Fitting a helical minibinder to Immunity protein 53

A binder for this site on Immunity protein 53, from Hymenobacter, faced a problem of mixed chemistry. The surface combined helices, strands and loops, with leucines and aromatic rings lying among charged and polar groups. Covering oily side chains is generally favorable, but covering a polar group strips away its water, a cost that a new partner has to repay.

The target sequence was: MSIYVCGFVEISSLDEADWQTEYAWQSCLDIGSLGLGLGAESEILFGATKHPLEWVPVAQGRGLPAYLGALTARASTEAVEGGTAWGFTWITYEEIAQIDWQAYPHAEVDGRTYGWGLLFRLMHTLDNASKHQRLVVWLESF

The starting binder, 75 residues long with two helices, was: MRRRRDEAMSDEDKKELREIIREIAEIFEKNYPEYDKEIKKAKNFRKLRKLTKRFFRVAYNQPVQFAALLELIEQ

Folding the sequences together gives this model.
Amino acid sequence: MSIYVCGFVEISSLDEADWQTEYAWQSCLDIGSLGLGLGAESEILFGATKHPLEWVPVAQGRGLPAYLGALTARASTEAVEGGTAWGFTWITYEEIAQIDWQAYPHAEVDGRTYGWGLLFRLMHTLDNASKHQRLVVWLESF
Amino acid sequence: MRRRRDEAMSDEDKKELREIIREIAEIFEKNYPEYDKEIKKAKNFRKLRKLTKRFFRVAYNQPVQFAALLELIEQ
């Protein structure tokens, strides 16, 4: 069974008080492009792993935000209707940026491995441009 | 209410974003043969349809999303 990390980076130009409004969020990257896998990053961020949790995840099980970018909404609706998706959650870049990856001893990663590292570089670059970002994710199996 | 949209992206950040976009496209192109293998391995029609739809969704989303990111560069 192959498990895929699915979801989107979303951006907003609006302050947090307005995040719960229609059109506040724009889908800016389908993270399926990155080929993300289960590992230390997915466990630490969302509790997504094939073994019992060793760490308290930052953002496990938050469900989908009430208002989503259009591509995120379409993809998540299809995932729910398909019946093989789970673990819906989200995390802000502010939360991701607070993670001390070196505090996770057996992970042997610094939160910058391959596709995850590229994802975090993107979000960091967008944060420098004063955009708010979040990662909306779920797992799918086939 | 604080709004962050008024700050312009620096030239260095624009360069970094262009590089990130190139790297994302390269990862996806490298993975295309694996996508084809997974479709061919599907054991039943429901799995085949889901795999095909997922991979086509990712491929169709990329141009729209790169356009959105490139708008930030062009500001």

All structures and effects on binding described here came from computation, and none was measured in a laboratory. Each trial made one or more swaps in the parent sequence, meaning the best design up to that point.

Trial 1. R5Y replaced an arginine in the binder's N-terminal loop that had no steady contact with the target. My read on the prediction for R5Y: probably no real difference in affinity, so the parent sequence stayed. The tyrosine only grazed target S13. A salt bridge from binder K53 to target E78 disappeared, a hint that this pair contributed little.

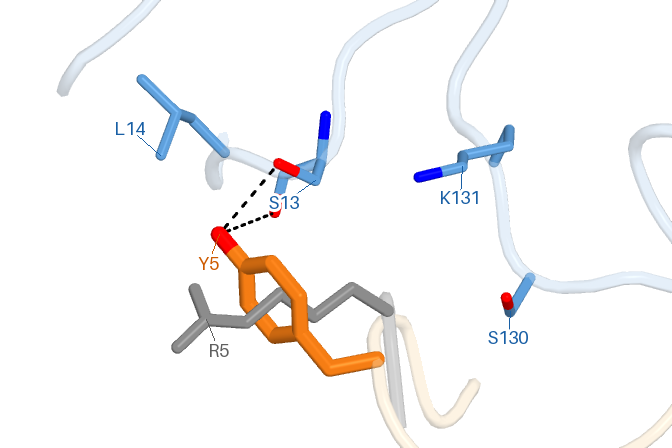
R5Y is shown near target S13, L14, S130 and K131, with the old side chain gray, the new one orange and the target's residues blue. Dashes in these pictures mark polar contacts in a single prediction; the text goes by what most predictions agree on, which may be fewer bonds.

Trial 2. M1I, R2K, E16D and I27F came together. The loop residues M1 and R2 had no steady partners, while on the binder's first helix E16 formed a salt bridge with target R121 and rested against T125, and I27 met target L34. In terms of predicted binding, these swaps presumably made the binder inferior to the parent sequence, and they were dropped. Binder F27 kept target L34 and added Y114, I1 brushed target Q26, and K2 stayed free. D16 lost the salt bridge and hardly reached T125, while binder I20 and K53 lost target L118 and E78, respectively. Aspartate, one carbon shorter than glutamate, may have lacked the reach, but it was never tested alone.

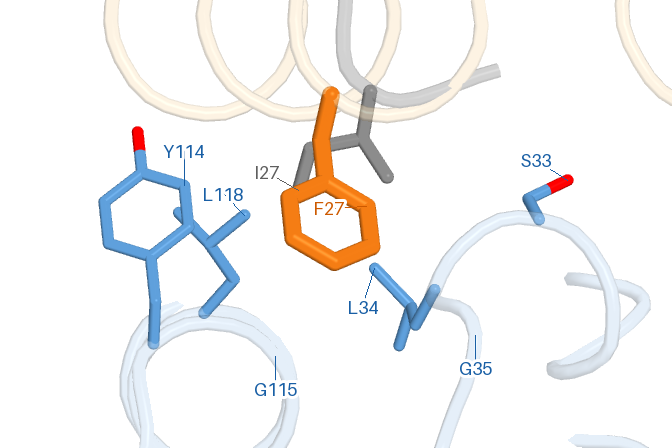
I27F is shown with target S33, L34, Y114 and L118.

Trial 3. L17F enlarged a first-helix leucine that lightly touched target L122 and T125. The L17F variant, modelled in complex with the target, was seemingly a much weaker binder and was discarded. The ring settled against target T125 and L126, but binder E16 lost its packing with T125, and binder V58 its contact with target S33. The extra bulk probably disturbed how the helices sat, costing more than the new contacts gave.

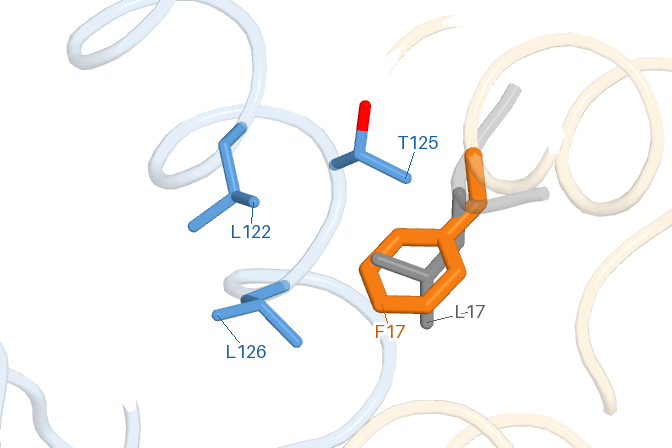
L17F is shown beside target L122, T125 and L126.

Trial 4. R5F, D13T, I20W and K47W spanned the loop and both helices. Binder R5 was free, D13 hydrogen-bonded to target N128, I20 nestled among target L118, R121 and L122, and K47 lay against target F142. Per the model, the set probably lowered affinity sharply, and it was rejected. The binder could not be placed reliably, so there were no new contacts to read. Forcing tryptophan into an isoleucine's space was a plausible cause, though the other swaps may have contributed.

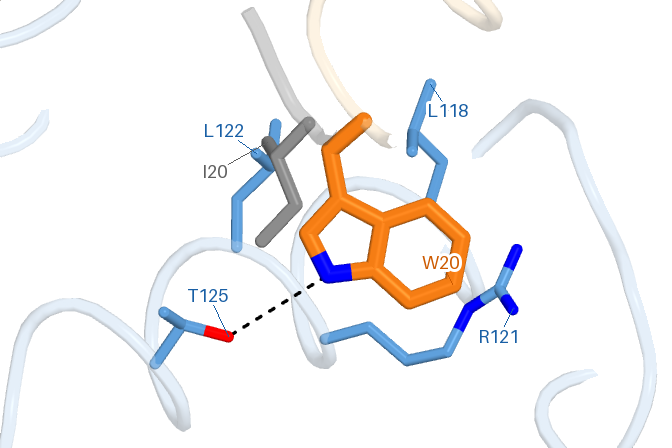
I20W is shown among target L118, R121, L122 and T125.

Trial 5. R3D reversed the charge of a binder loop residue that skimmed target L14. My read on the modelled R3D: probably no real change in affinity, and it was not kept. The aspartate found no steady partner, and the bridge from binder K53 to target E78 again vanished without evident cost. This position apparently lay too far out for its charge to matter.

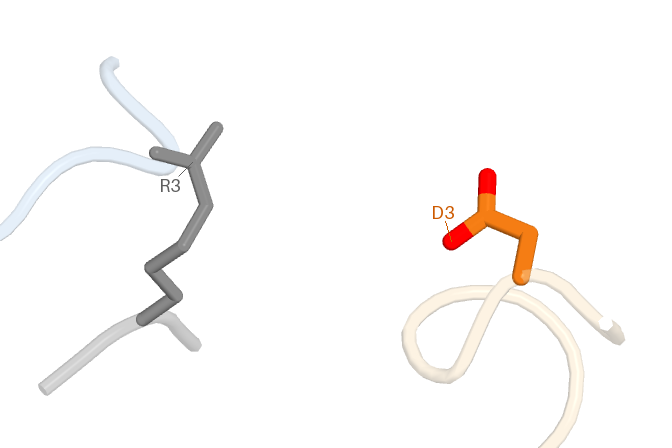
R3D is shown with the old binder laid onto the new pose and no target residue close enough to draw.

Trial 6. R3K preserved the positive charge at that same position, on the fringe of target L14. For binding the target, R3K was predicted to be on par with the parent sequence, which was retained. The lysine brushed target S130, and binder R5 gained a backbone hydrogen bond with that serine, while binder K53 and L69 let go of target E78 and L126. These small shifts seemed either to cancel or to count for little.

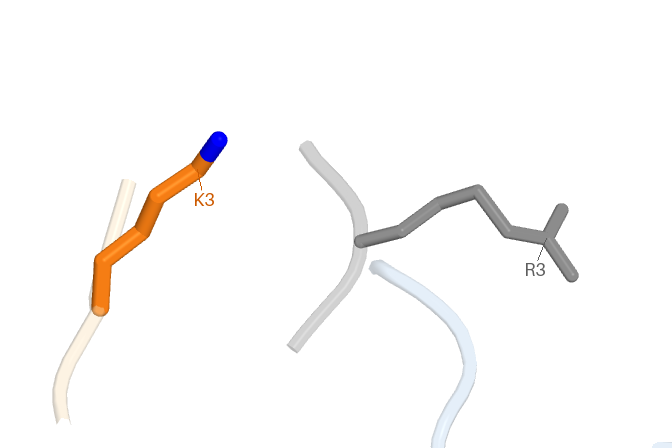
R3K is shown with the old binder laid onto the new pose, without any target residue near enough to appear.

Trial 7. M1I, R4M and E7P altered the binder's loop, and K30H its first helix. M1 was free, and the others made only glancing contacts: R4 around target D15 and K131, E7 with target N128 and A129, and K30 with target Y114. Modelled with the target, this variant seemed no different as a binder and was set aside. P7 kept the same faint contacts, while I1, M4 and H30 held none. Probably none of the original side chains had been bearing much load.

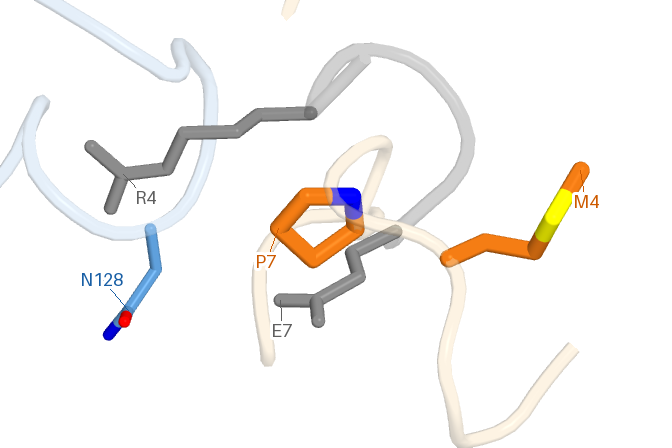
R4M and E7P are shown with target N128, with the old binder laid onto the new pose.

Trial 8. M1F and R4E, in the loosely engaged loop, accompanied I24Y and L72F. Binder I24 sat against target L29, L34 and L118, while L72, on the second helix, just reached target L126. According to the model, the combination probably caused a large drop in affinity, and it was abandoned. No dependable bound arrangement emerged. I suspected I24Y, since a cluster of leucines would poorly accommodate a larger ring with a hydroxyl to bury, but this trial could not separate the swaps.

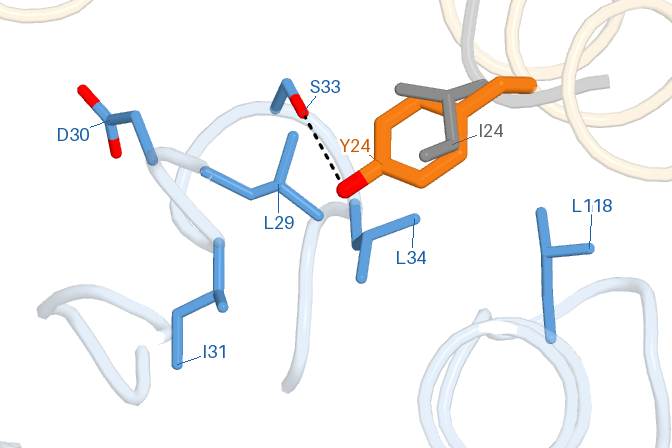
I24Y is shown with target L29, S33, L34 and L118.

Trial 9. The swaps were R4I, L17P, K53R and L69H. Binder R4 and L17 touched the target only lightly, K53 paired with target E78, and L69 leaned on target C28 and L126. My read on the computed result: probably a large loss in affinity, leaving the parent sequence in place. The model could not settle on a complex. Proline lacks the backbone hydrogen that a helix needs, and histidine brought polarity to an oily contact, so either could have been responsible.

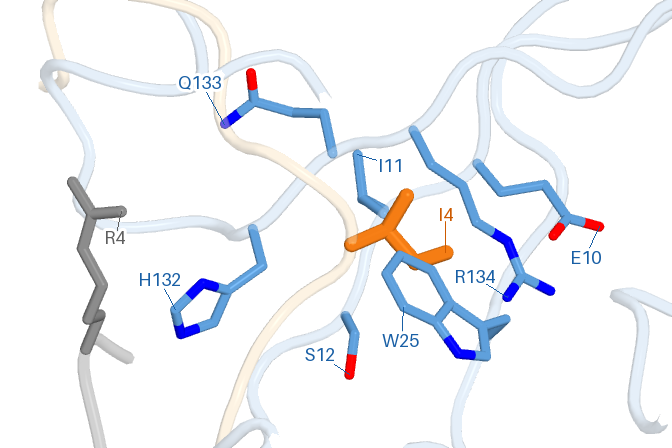
R4I is shown near target I11, S12, W25 and H132, with the variant laid onto the earlier design's pose.

Trial 10. R2E flipped the charge of a binder loop residue with no regular partner. In terms of expected binding, R2E presumably left the binder level with the parent sequence, and it was not adopted. The glutamate stayed unengaged, which likely explained the indifference. Elsewhere, binder R5 gained a salt bridge to target D15, and binder Q65 lost its packing against target D30.

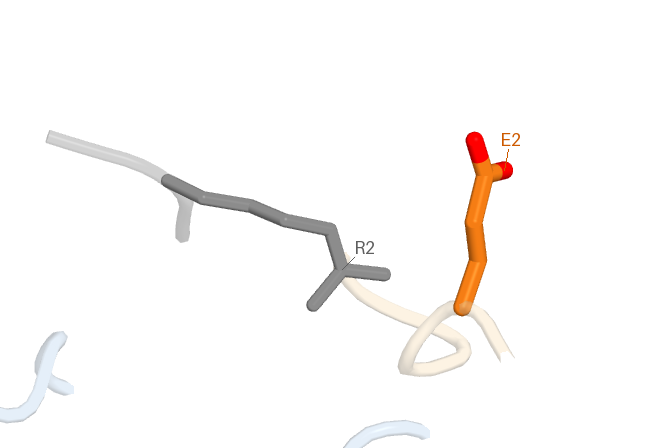
R2E is shown with the old binder laid onto the new pose and no target residue within drawing range.

Trial 11. K30R exchanged one positive side chain for another where the binder's first helix grazed target Y114. The K30R variant, modelled on the target, seemingly bound no differently, so the lysine stayed. Arginine also only grazed Y114, apparently gaining nothing from its broader charged tip. Binder K53 and L69 again parted from target E78 and L126.

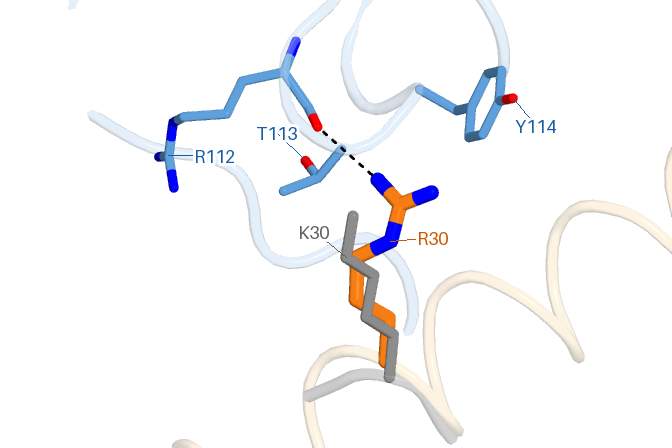
K30R is shown beside target R112, T113 and Y114.

Trial 12. M1K, E19M, A68V and L72Y changed the binder's free first residue and three helical ones, which had faint contacts with target R121, Q26 and L126, respectively. Per the model, these swaps probably did not alter affinity, and none was carried forward. K1 remained free and M19 still skimmed R121, but V68 now pressed against target Q26, and Y72 against target I11 and L126. The contacts did not explain why this added packing brought no benefit.

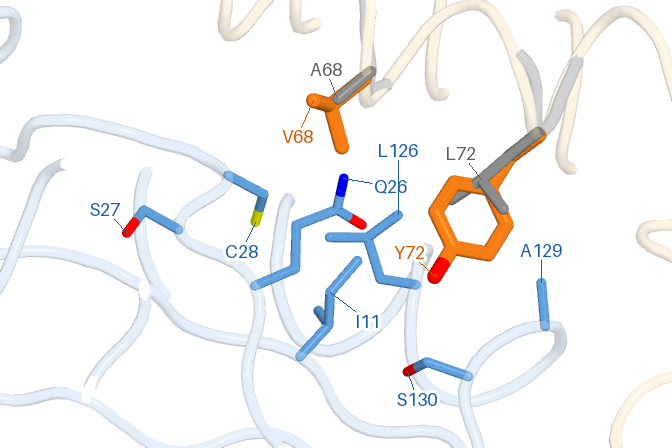
L72Y and A68V are shown with target I11, Q26, C28 and L126.

Trial 13. Q65H changed a second-helix glutamine that lay against target C28, L29, D30 and L71 and hydrogen-bonded to the D30 backbone. My read on the prediction for Q65H: probably a large gain in affinity, and this variant became the parent sequence. Histidine kept all those contacts, reached target F8 and S27, and formed a hydrogen bond with S27. Binder F28 also gained target S33, while binder K53 lost its bridge to target E78. A flat, rigid ring with two nitrogens likely suited this spot because it could fill space while satisfying polar groups along the target's strand.

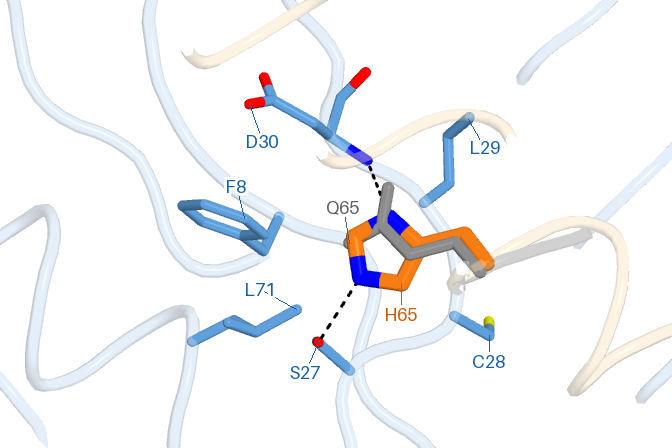
Q65H is shown with target F8, S27, C28, L29, D30 and L71.

Trial 14. A8P, E23D, Q62Y and Q75N were made with H65 in place. Binder A8 and Q75 had no steady contacts, E23 touched target L118 and formed a salt bridge with R121, and Q62 hydrogen-bonded to target S33. In terms of modelled binding, the set presumably made the binder far inferior to the parent sequence, and it was dropped. D23 kept both partners and added target T113, whereas P8, Y62 and N75 held no steady contact. Binder H65 lost its hydrogen bond to target S27, and binder V58 slipped off target D30. The loss of hydrogen bonds along the second helix pointed toward Q62Y, without proving it.

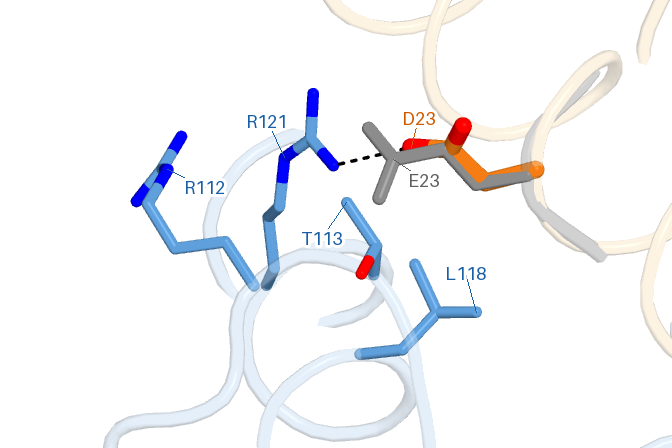
E23D is shown with target R112, T113, L118 and R121.

Trial 15. I20A trimmed the binder isoleucine seated among target L118, R121 and L122. The I20A variant, modelled in the complex, appeared to be a far weaker binder, so isoleucine stayed. Alanine reached only L122, and binder L69 lost its own contact with that leucine. New contacts from binder L17 to target L126 and binder K50 to target T84 did not compensate. A lone methyl group probably left a hydrophobic space underfilled.

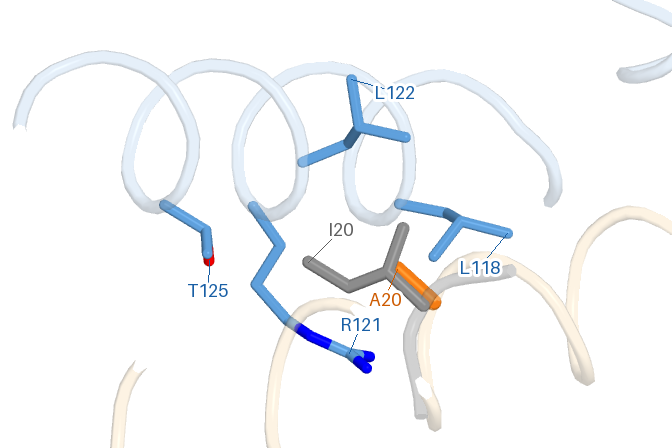
I20A is shown among target L118, R121, L122 and T125.

Trial 16. E23S, I27Q, F28W and K50F all changed residues at the interface. Binder E23 engaged target L118 and R121, I27 met target L34, F28 met target S33, and K50 lay against target F142 while hydrogen-bonding to the G82 backbone. Per the model, the set probably boosted affinity, and all four swaps entered the parent sequence. F50 gave up the hydrogen bond but spread across target Y4, C6, E140 and F142. S23 touched target T113 and L118, Q27 touched target L34 and Y114, and W28 stayed on S33. Target R121 lost its bridge to position 23 but gained one to binder E19, and binder E16 added one to target R112. Binder I20, I24 and L51 each shed some packing. An aromatic ring among the target's aromatics was an attractive explanation, but the credit belonged to the group.

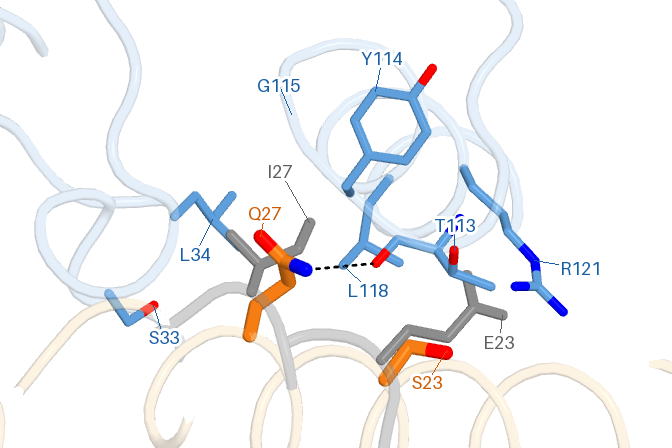
I27Q and E23S are shown with target L34, T113, Y114, L118 and R121.

Trial 17. D6L put an oily side chain in place of a binder loop aspartate that had no steady contact. My read on the computed D6L complex: probably no real difference in affinity, and the swap was left out. Leucine merely brushed target S130, apparently finding no pocket. Binder I24 regained target L34, while binder E19 lost its bridge to target R121.

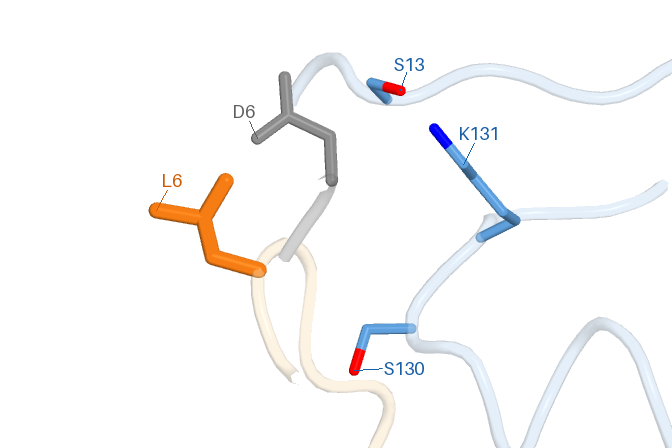
D6L is shown near target S13, S130 and K131.

The best design was the one from trial 16, carrying E23S, I27Q, F28W, K50F and Q65H. It was predicted to bind far better than the starting binder, with a confidently modelled interface.

Its sequence was: MRRRRDEAMSDEDKKELREIIRSIAEQWEKNYPEYDKEIKKAKNFRKLRFLTKRFFRVAYNQPVHFAALLELIEQ

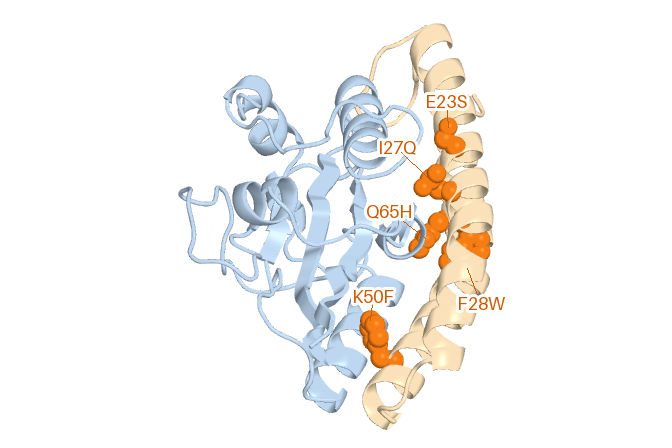
The whole final complex is shown with the target pale blue, the binder pale orange and the side chains that differ from the start as orange spheres.

On the binder's first helix, the predictions favored medium-sized aliphatic side chains facing target L29, L118 and L122. Shrinking binder I20 or enlarging L17 was enough alone to cause a large predicted loss, and sets that put bulky aromatics at 20 or 24 fared badly too. Beside this oily patch, the best design used glutamates at 16 and 19 to meet the target's arginines, with polar residues accepted at 23 and 27 and tryptophan at 28.

On the second helix, the clearest preference was histidine at 65, packed and hydrogen-bonded along target S27 to D30. Evidence from grouped swaps also supported phenylalanine at 50 against target Y4 and F142, a hydrogen-bonding glutamine at 62 and leucine at 69. Swaps confined to the binder's N-terminal loop offered little, and the salt bridge to target E78 appeared dispensable. Above all, the predictions argued against overfilling or hollowing out the first helix's hydrophobic face and, more tentatively, against shortening binder E16 or putting proline inside that helix.